Designing a minibinder against a STAS domain-containing protein

The target is a STAS domain-containing protein from Pseudomonadota.

Target sequence: MSQMTVEDANTWHLSGELTFATVSALFAELHQRAQQTWPQTIDLRDVTHTDSAGLALLIELRRQTQNSPLVFRNLPTQMMTLANVHSVQALLI

Starting binder sequence: DDIDIDGLSEDEFVEEMKELADELKKVKKKLKKDDDDDDDLKKKIRRIVMKLLRLFFYFIVNYDNNNGNEKDLMKVKKILNSAFGIAQ

The two are predicted to dock like this:
């Protein structure tokens, strides 16, 4: 399961799983809330599991916000390992 | 190099992902043989991976929304494992 909450005007908080099972619903929820504006920061400190689908989600969010790129804080070690294996860590930092 | 994904069918997603995975394998071999620090090849690898992950992401979105074909999902997982060496 995954959840998104708004910590403040500039920071959103993701928790739970960023995986194949969750990214489609989470993507829709993020865009529903972003109809007004994107945050500056998405905090990932409580993400417990991730896979290639989670990595793909974050890269796509960064692509969609390239005029004012999202800052990802507290990227899970599992996510950074996955990004490093694919030489795409720069797309997340 | 953005890919226009709005009109792609599941078959088109799978085929494009396969072509990108094959290209990625070739570029990684060339980087290893020619020069591990070739910045142009490294940039090409990142571009291919970005396209592949974008196709993968939108494949998942379309799969969930349209009750997608489980055989195509298994093909996509095999393509990612072949390209990235990740089990799951």
């Amino acid at each position: 399961m995954s959840q998104m909450t708004v910590e403040d005007a500039n920071t959103w908080h993701l928790s739970g799983e960023l995986t194949f099972a969750t990214v489609s619903a989470l993507f829709a929820e993020l865009h529903q809330r972003a109809q007004q504006t994107w945050p500056q920061t998405i905090d990932l400190r409580d993400v417990t599991h991730t896979d290639s689908a989670g990595l793909a989600l974050l890269i796509e969010l960064r692509r969609q916000t390239q005029n004012s790129p999202l800052v990802f804080r507290n990227l899970p070690t599992q996510m950074m390992t996955l990004a490093n294996v694919h030489s795409v860590q720069a797309l997340l930092i | 190099d953005d890919i226009d994904i709005d009109g792609l069918s599941e078959d088109e997603f799978v085929e494009e992902m396969k072509e990108l995975a094959d290209e990625l394998k070739k570029v990684k071999k060339k980087l290893k043989k020619d020069d591990d620090d070739d910045d142009d090849l490294k940039k090409k690898i990142r571009r291919i991976v970005m396209k592949l992950l974008r196709l993968f992401f939108y494949f998942i979105v379309n799969y969930d929304n349209n009750n997608g074909n489980e055989k195509d999902l298994m093909k996509v997982k095999k393509i990612l494992n072949s390209a990235f060496g990740i089990a799951q």

Every structure and every verdict on binding here comes from prediction, not measurement.

1. Binder Phe57, in helix 2, rests against target Phe27, Ala56, Leu57 and Glu60. Does F57V weaken or strengthen the grip of the starting design, our first baseline? It weakens the predicted grip, and the mutation is dropped. The variant has no reliable placement on the target, probably because valine is too short to fill the ring's largely nonpolar pocket.

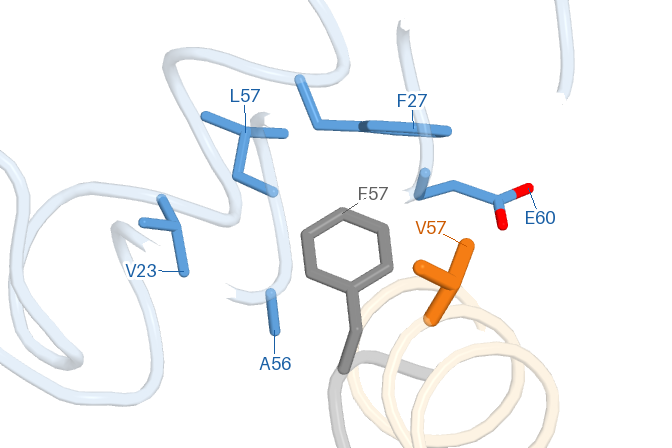
F57V, with the old side chain gray, the new one orange, and target Val23, Phe27, Ala56, Leu57 and Glu60 blue. Only one of the repeated predictions is pictured each time, with dashes for its possible hydrogen bonds; the text counts only contacts that most of the models share.

2. Binder Phe84, in helix 3, lies against target His86. Which binds more tightly, F84Y or the baseline? Neither; they are predicted to be about equivalent, so the baseline stays. Tyrosine keeps the contact, and binder Ile60 settles onto target Val23. The added hydroxyl seems tolerated.

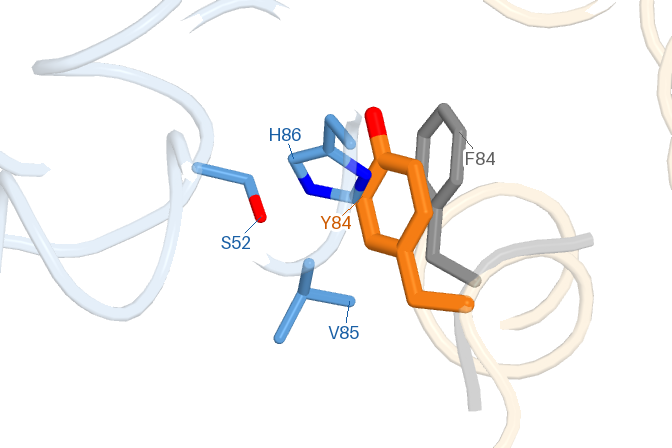
F84Y beside target Ser52, Val85 and His86.

3. Binder Phe57 fills its pocket, while Ile60 only grazes target Val23. Is F57T+I60F likely to gain or lose affinity? It is predicted to lose affinity and is set aside. No dependable complex emerges. Losing the Phe57 ring could suffice, leaving the effect of I60F unknown.

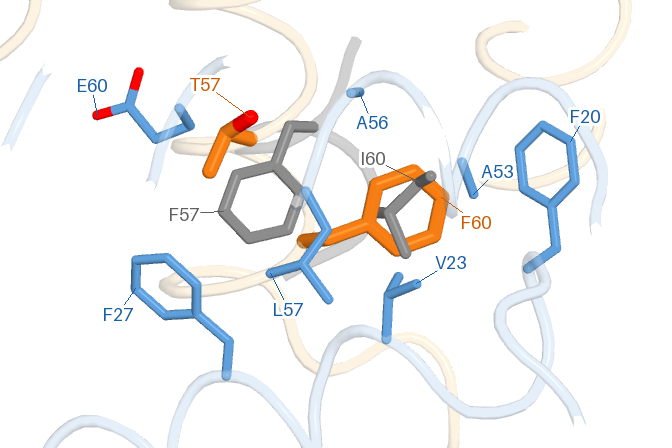
F57T+I60F among target Phe20, Val23, Phe27 and Leu57.

4. Binder Phe56 touches target Ala53, while Tyr58 and Val61 make no lasting contact. How does F56L+Y58H+V61A fare against the baseline? About equally in the prediction, so it is not kept. Leu56 meets target Phe20 and Ser52, His58 stays free, Ala61 brushes target Ser24, and binder Ile60 gains target Val23. Position 56 apparently need not be aromatic.

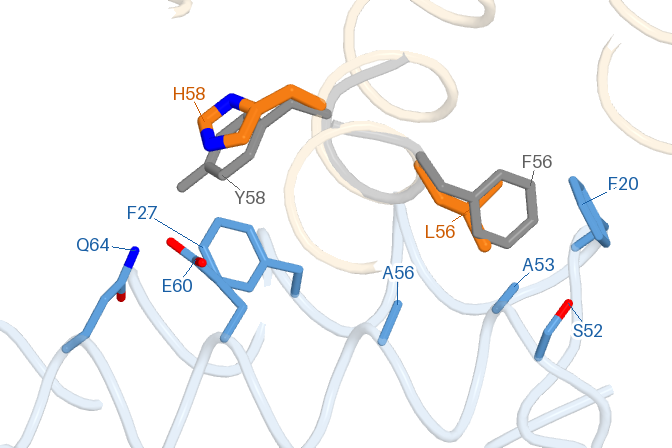
F56L+Y58H near target Phe20, Ser52, Ala53 and Glu60.

5. Binder Phe57 sits against target Phe27 and its neighbours, while Val61 has no steady partner. How does binding shift, if at all, with F57H+V61I? Predicted binding shifts downward, and the baseline stands. The variant cannot be placed reliably. The smaller, more polar histidine probably suits the pocket poorly, though V61I may contribute.

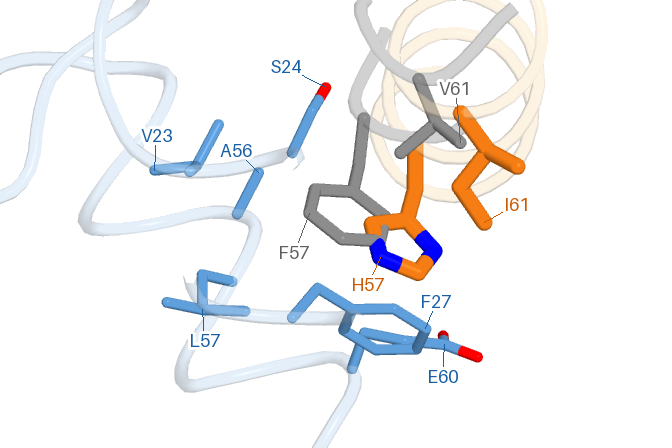
F57H+V61I near target Ser24, Phe27, Leu57 and Glu60.

6. Binder Phe57 occupies the pocket at target Phe27, and Phe84 touches target His86. Does F57Y+F84Y make a weaker binder? Yes, it is predicted to be weaker and is discarded. No trustworthy arrangement is found. Since F84Y alone changes little, F57Y is the likely cause: the pocket may have no room for a hydroxyl.

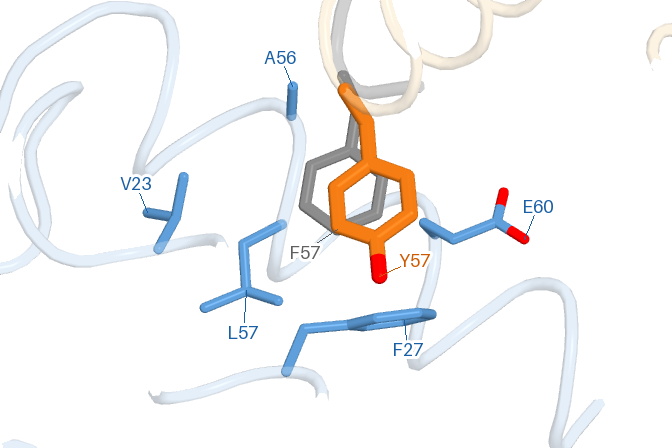
F57Y, laid onto the earlier design's pose, with target Phe27, Ala56, Leu57 and Glu60.

7. Binder Val49 touches target Val88, Phe56 touches target Ala53, and Leu73 in helix 3 has no steady contact. Does V49K+F56I+L73M weaken or strengthen the grip? It strengthens the modelled grip and becomes the baseline. Lys49 hydrogen-bonds to target His86, Met73 reaches target Phe20, and Ile56 has no stable partner. Binder Met50 gains target Val88, while binder Ile86 leaves target Leu82. Flexible methionine against an aromatic ring may help, but this round isolates no mutation.

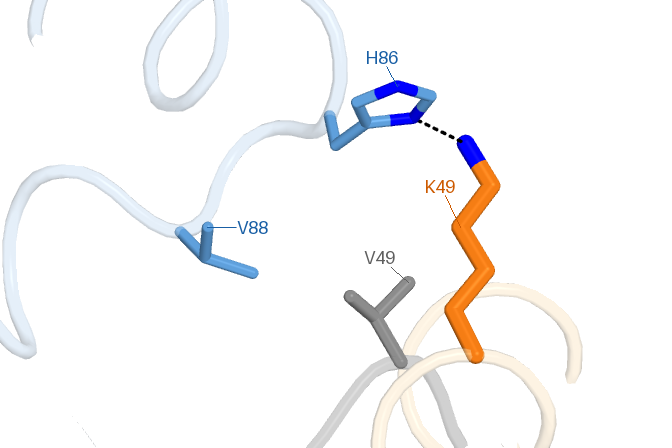
V49K beside target His86 and Val88.

8. In this baseline, binder Val61 touches target Phe27, and loop residue Gly85 skims target Ser52, Leu82 and His86. Which binds more tightly, V61P+G85Q or the baseline? The baseline, by a wide predicted margin, so it stays. The variant finds no convincing fit. Proline may disrupt helix 2, and glutamine may crowd the loop.

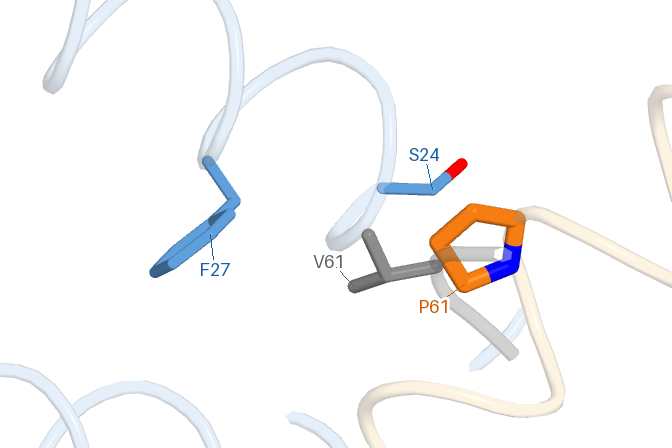
V61P beside target Ser24 and Phe27.

9. Binder Phe84 leans on target His86 and makes a backbone hydrogen bond with it. Is F84I likely to gain or lose affinity? It is expected to lose affinity and is dropped. Ile84 keeps both interactions, but binder Lys49 loses its hydrogen bond to that histidine. A flat ring may support this patch better than a branched chain.

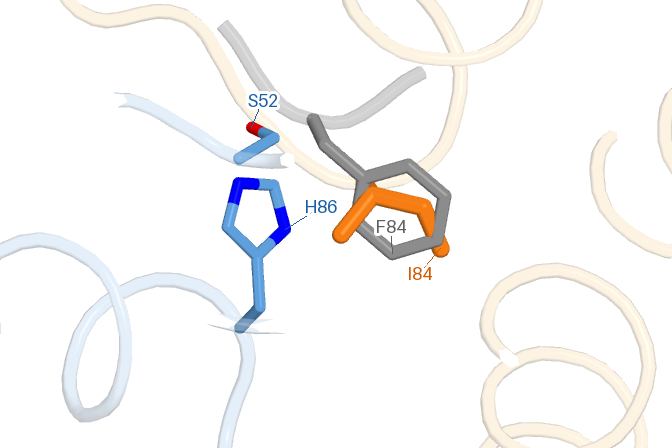
F84I beside target Ser52 and His86.

10. Binder Leu53 touches target Ala56, and Leu80 touches target Phe20, Ser52 and Ala53. How does L53F+L80K fare? It fares worse in the prediction and is not kept. Phe53 additionally reaches target Leu55, Ile59, His86 and Val88, Lys80 loses target Ala53, and the hydrogen bonds around target His86 rearrange. Either a crowded ring or a partly buried charge could outweigh the wider contact.

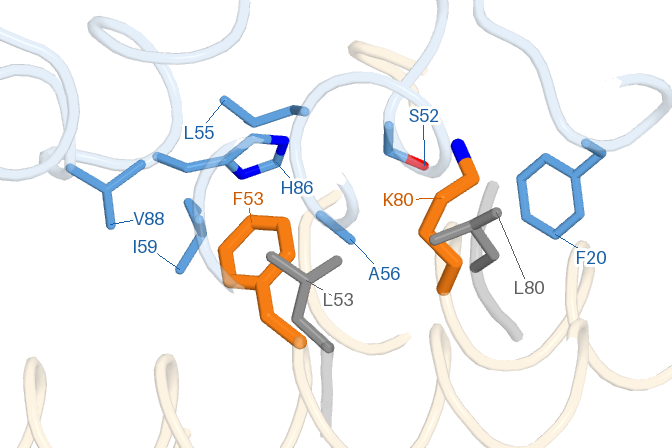
L53F+L80K among target Phe20, Ser52, Leu55, Ile59 and His86.

11. Binder Val61 rests on target Phe27, and Gly85 passes close to target Ser52, Leu82 and His86. How does binding shift with V61A+G85I? Computed binding shifts sharply downward, and the baseline holds. Ala61 trades Phe27 for a backbone hydrogen bond to target Ser24, which binder Asp64 stops touching. Ile85 only brushes target His86. Since V61A is tolerated in round 4, albeit on another baseline, suspicion falls on losing the small, flexible glycine.

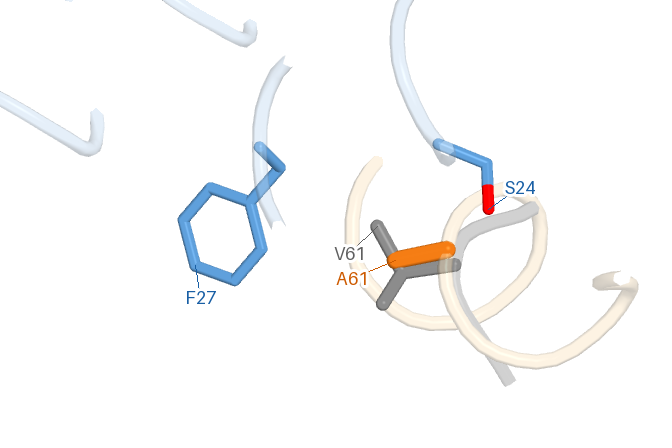
V61A beside target Ser24 and Phe27.

12. Binder Ile60 now lies against target Phe20. Does I60Y make a weaker binder? Yes, it is predicted to be much weaker and is rejected. Tyr60 still touches Phe20, but binder Met73 loses that ring, and binder Met50 and Asp64 lose target Val88 and Ser24, respectively. The bulkier side chain probably pushes its neighbours out of position.

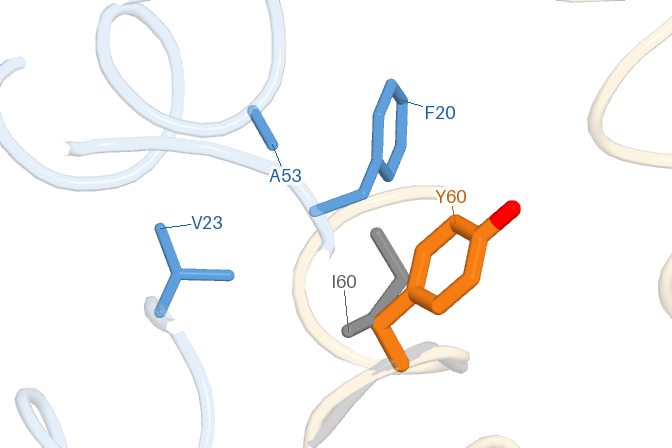
I60Y beside target Phe20, Val23 and Ala53.

13. Binder Lys49 touches and hydrogen-bonds to target His86. Does the reversal K49V weaken or strengthen the grip? It strengthens the predicted grip and becomes the baseline. Val49 touches target His86 and Val88, while binder Lys28 takes over the hydrogen bond and binder Ile45 also meets the histidine. The gain comes although binder Arg54 loses its salt bridge to target Glu60, and binder Tyr58 eases off target Phe27 and Glu60. A compact nonpolar residue seems to suit this spot, so the improvement in round 7 likely comes from F56I, L73M or both.

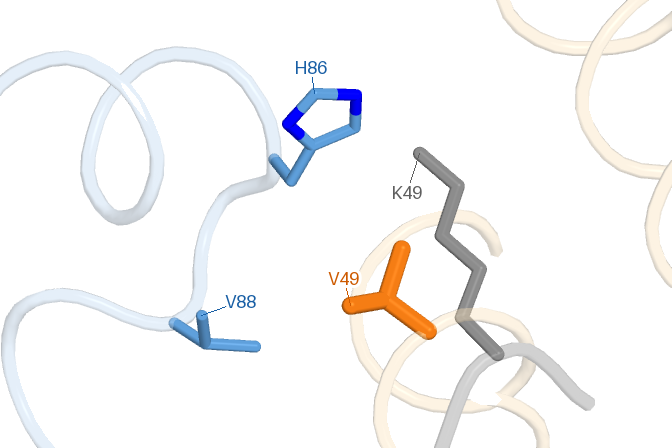
K49V beside target His86 and Val88.

14. Binder Arg46 touches target Ser87 and Val88, Met50 touches target Val88 and Leu91, and loop residue Ile86 touches target Asp51 and Leu82. Which binds more tightly, R46E+M50S+I86F or the baseline? The baseline is predicted to bind far more tightly and is retained. Glu46 moves to target Leu91, which Ser50 hardly reaches, and Phe86 adds target Ser52. Binder Ile56 loses target Phe20 and Ala53. Removing methionine's nonpolar cover is a plausible cost, but any of the mutations could contribute.

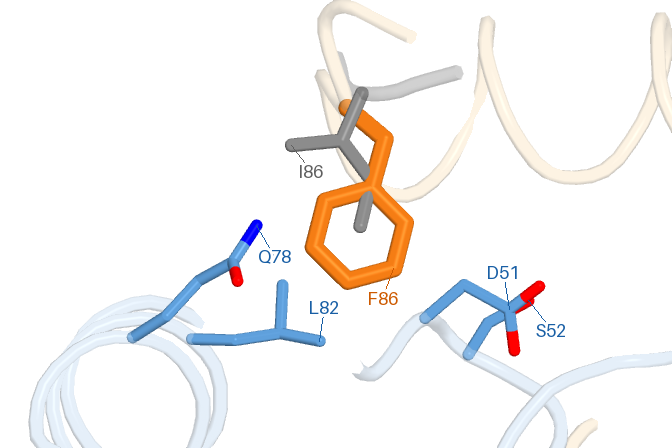
I86F beside target Asp51, Ser52, Gln78 and Leu82.

15. Binder Arg46 lies against target Ser87 and Val88, while Tyr58 grazes target Glu60 and Arg63. Is R46K+Y58H likely to gain or lose affinity? It is predicted to gain affinity and becomes the baseline. Lys46 keeps only Ser87, His58 skims Glu60, and binder Ile60 loses target Ser24. These contacts do not explain the gain.

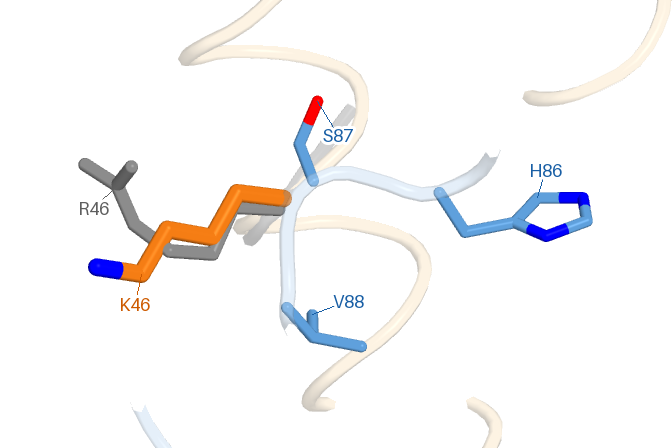
R46K beside target His86, Ser87 and Val88.

16. Binder Lys46 touches target Ser87; Ile56 now touches target Phe20, Ala53 and Ala56; and Phe57 touches target Phe27, Leu57 and Glu60. How does K46R+I56L+F57M fare? It fares far worse in the prediction and is dropped. Arg46 hydrogen-bonds to the Ser87 backbone, Leu56 adds target Ser52, and Met57 trades target Glu60 for Ala56. Binder Gln88 leaves target Phe20. Earlier rounds point to the missing Phe57 ring, though it is not isolated here.

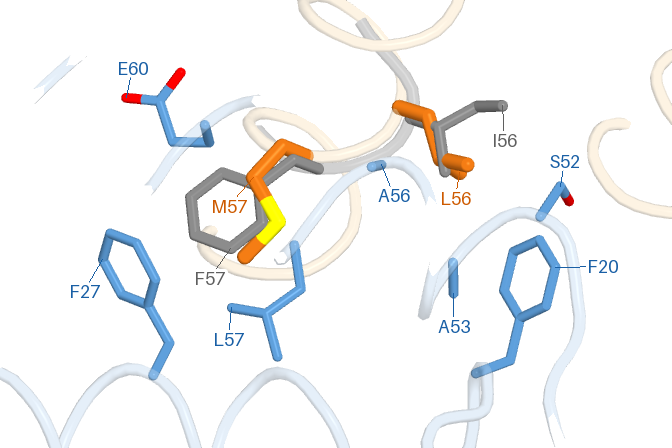
I56L+F57M among target Phe20, Phe27, Ala56 and Leu57.

17. Binder Asp64 hydrogen-bonds to target Ser24, and Leu80 rests on target Phe20. How does binding shift with D64E+L80I? Predicted binding falls steeply, so the baseline stays. Glu64 touches Ser24 without the hydrogen bond, and Ile80 leaves Phe20, merely brushing target Ser52. Both mutations preserve chemical character, suggesting that length or branching matters at one or both sites.

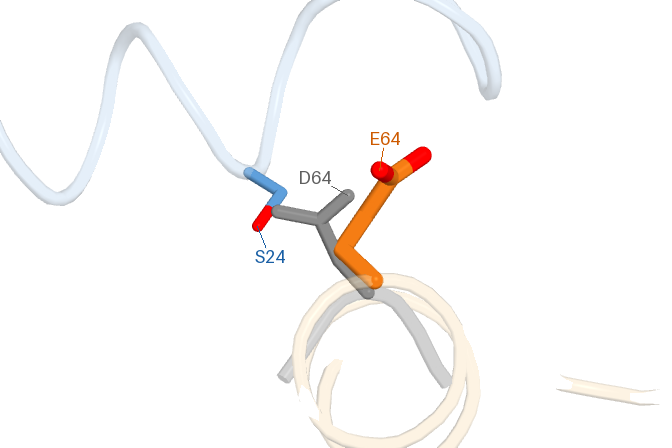
D64E beside target Ser24.

18. Binder Asp34, in helix 1, has no lasting target contact, while Lys77 in helix 3 lies on target Phe20. Does D34A+K77E make a weaker binder? Yes, it is computed to be weaker and is not kept. Ala34 stays free. Glu77 keeps Phe20 but sits near target Asp51, and binder Gln88 loses its hold on target Phe20 and Ser52. Repulsion between the acidic side chains is a likely reason.

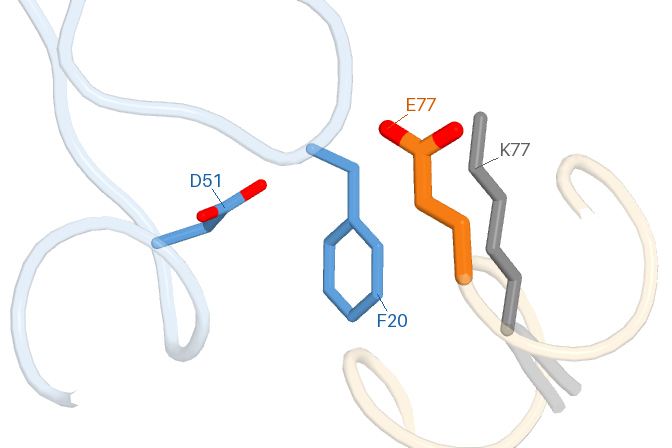
K77E beside target Phe20 and Asp51.

The best design overall is the baseline from round 15. It carries R46K+F56I+Y58H+L73M, has a confidently modelled interface, and is predicted to bind far better than the start.

Final binder sequence: DDIDIDGLSEDEFVEEMKELADELKKVKKKLKKDDDDDDDLKKKIKRIVMKLLRLIFHFIVNYDNNNGNEKDMMKVKKILNSAFGIAQ

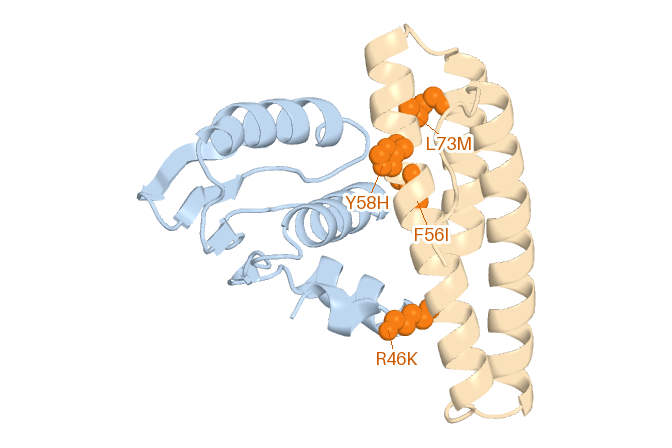
The final complex, with the target pale blue, the binder pale orange, and side chains that differ from the start as orange spheres.

The predictions favor a closely fitted nonpolar face on binder helix 2. Phe57, against target Phe27, Leu57 and Glu60, has the strongest support, since every variant replacing it fares worse. Around it, the favored design has compact Val49 by target His86 and Val88, Met50 on target Leu91, and Leu53 on target Leu55 and Ala56. Binder Ile56, Ile60, Met73 and Leu80 surround target Phe20 with medium-sized nonpolar side chains.

At the edges, the predictions favor an aromatic ring at binder position 84 against target His86, probably glycine at 85, and Lys46 together with His58. The favored design also has hydrogen bonds from binder Lys28, Asp64 and Gln88 to target His86, Ser24 and Ser52, respectively.

They argue against lysine at binder position 49, tyrosine at 60 and isoleucine at 84. Less certainly, because these mutations come with others, they discourage serine at 50, proline at 61, glutamate at 64, replacing Leu53 or Leu80, and an acidic residue at 77 beside target Asp51.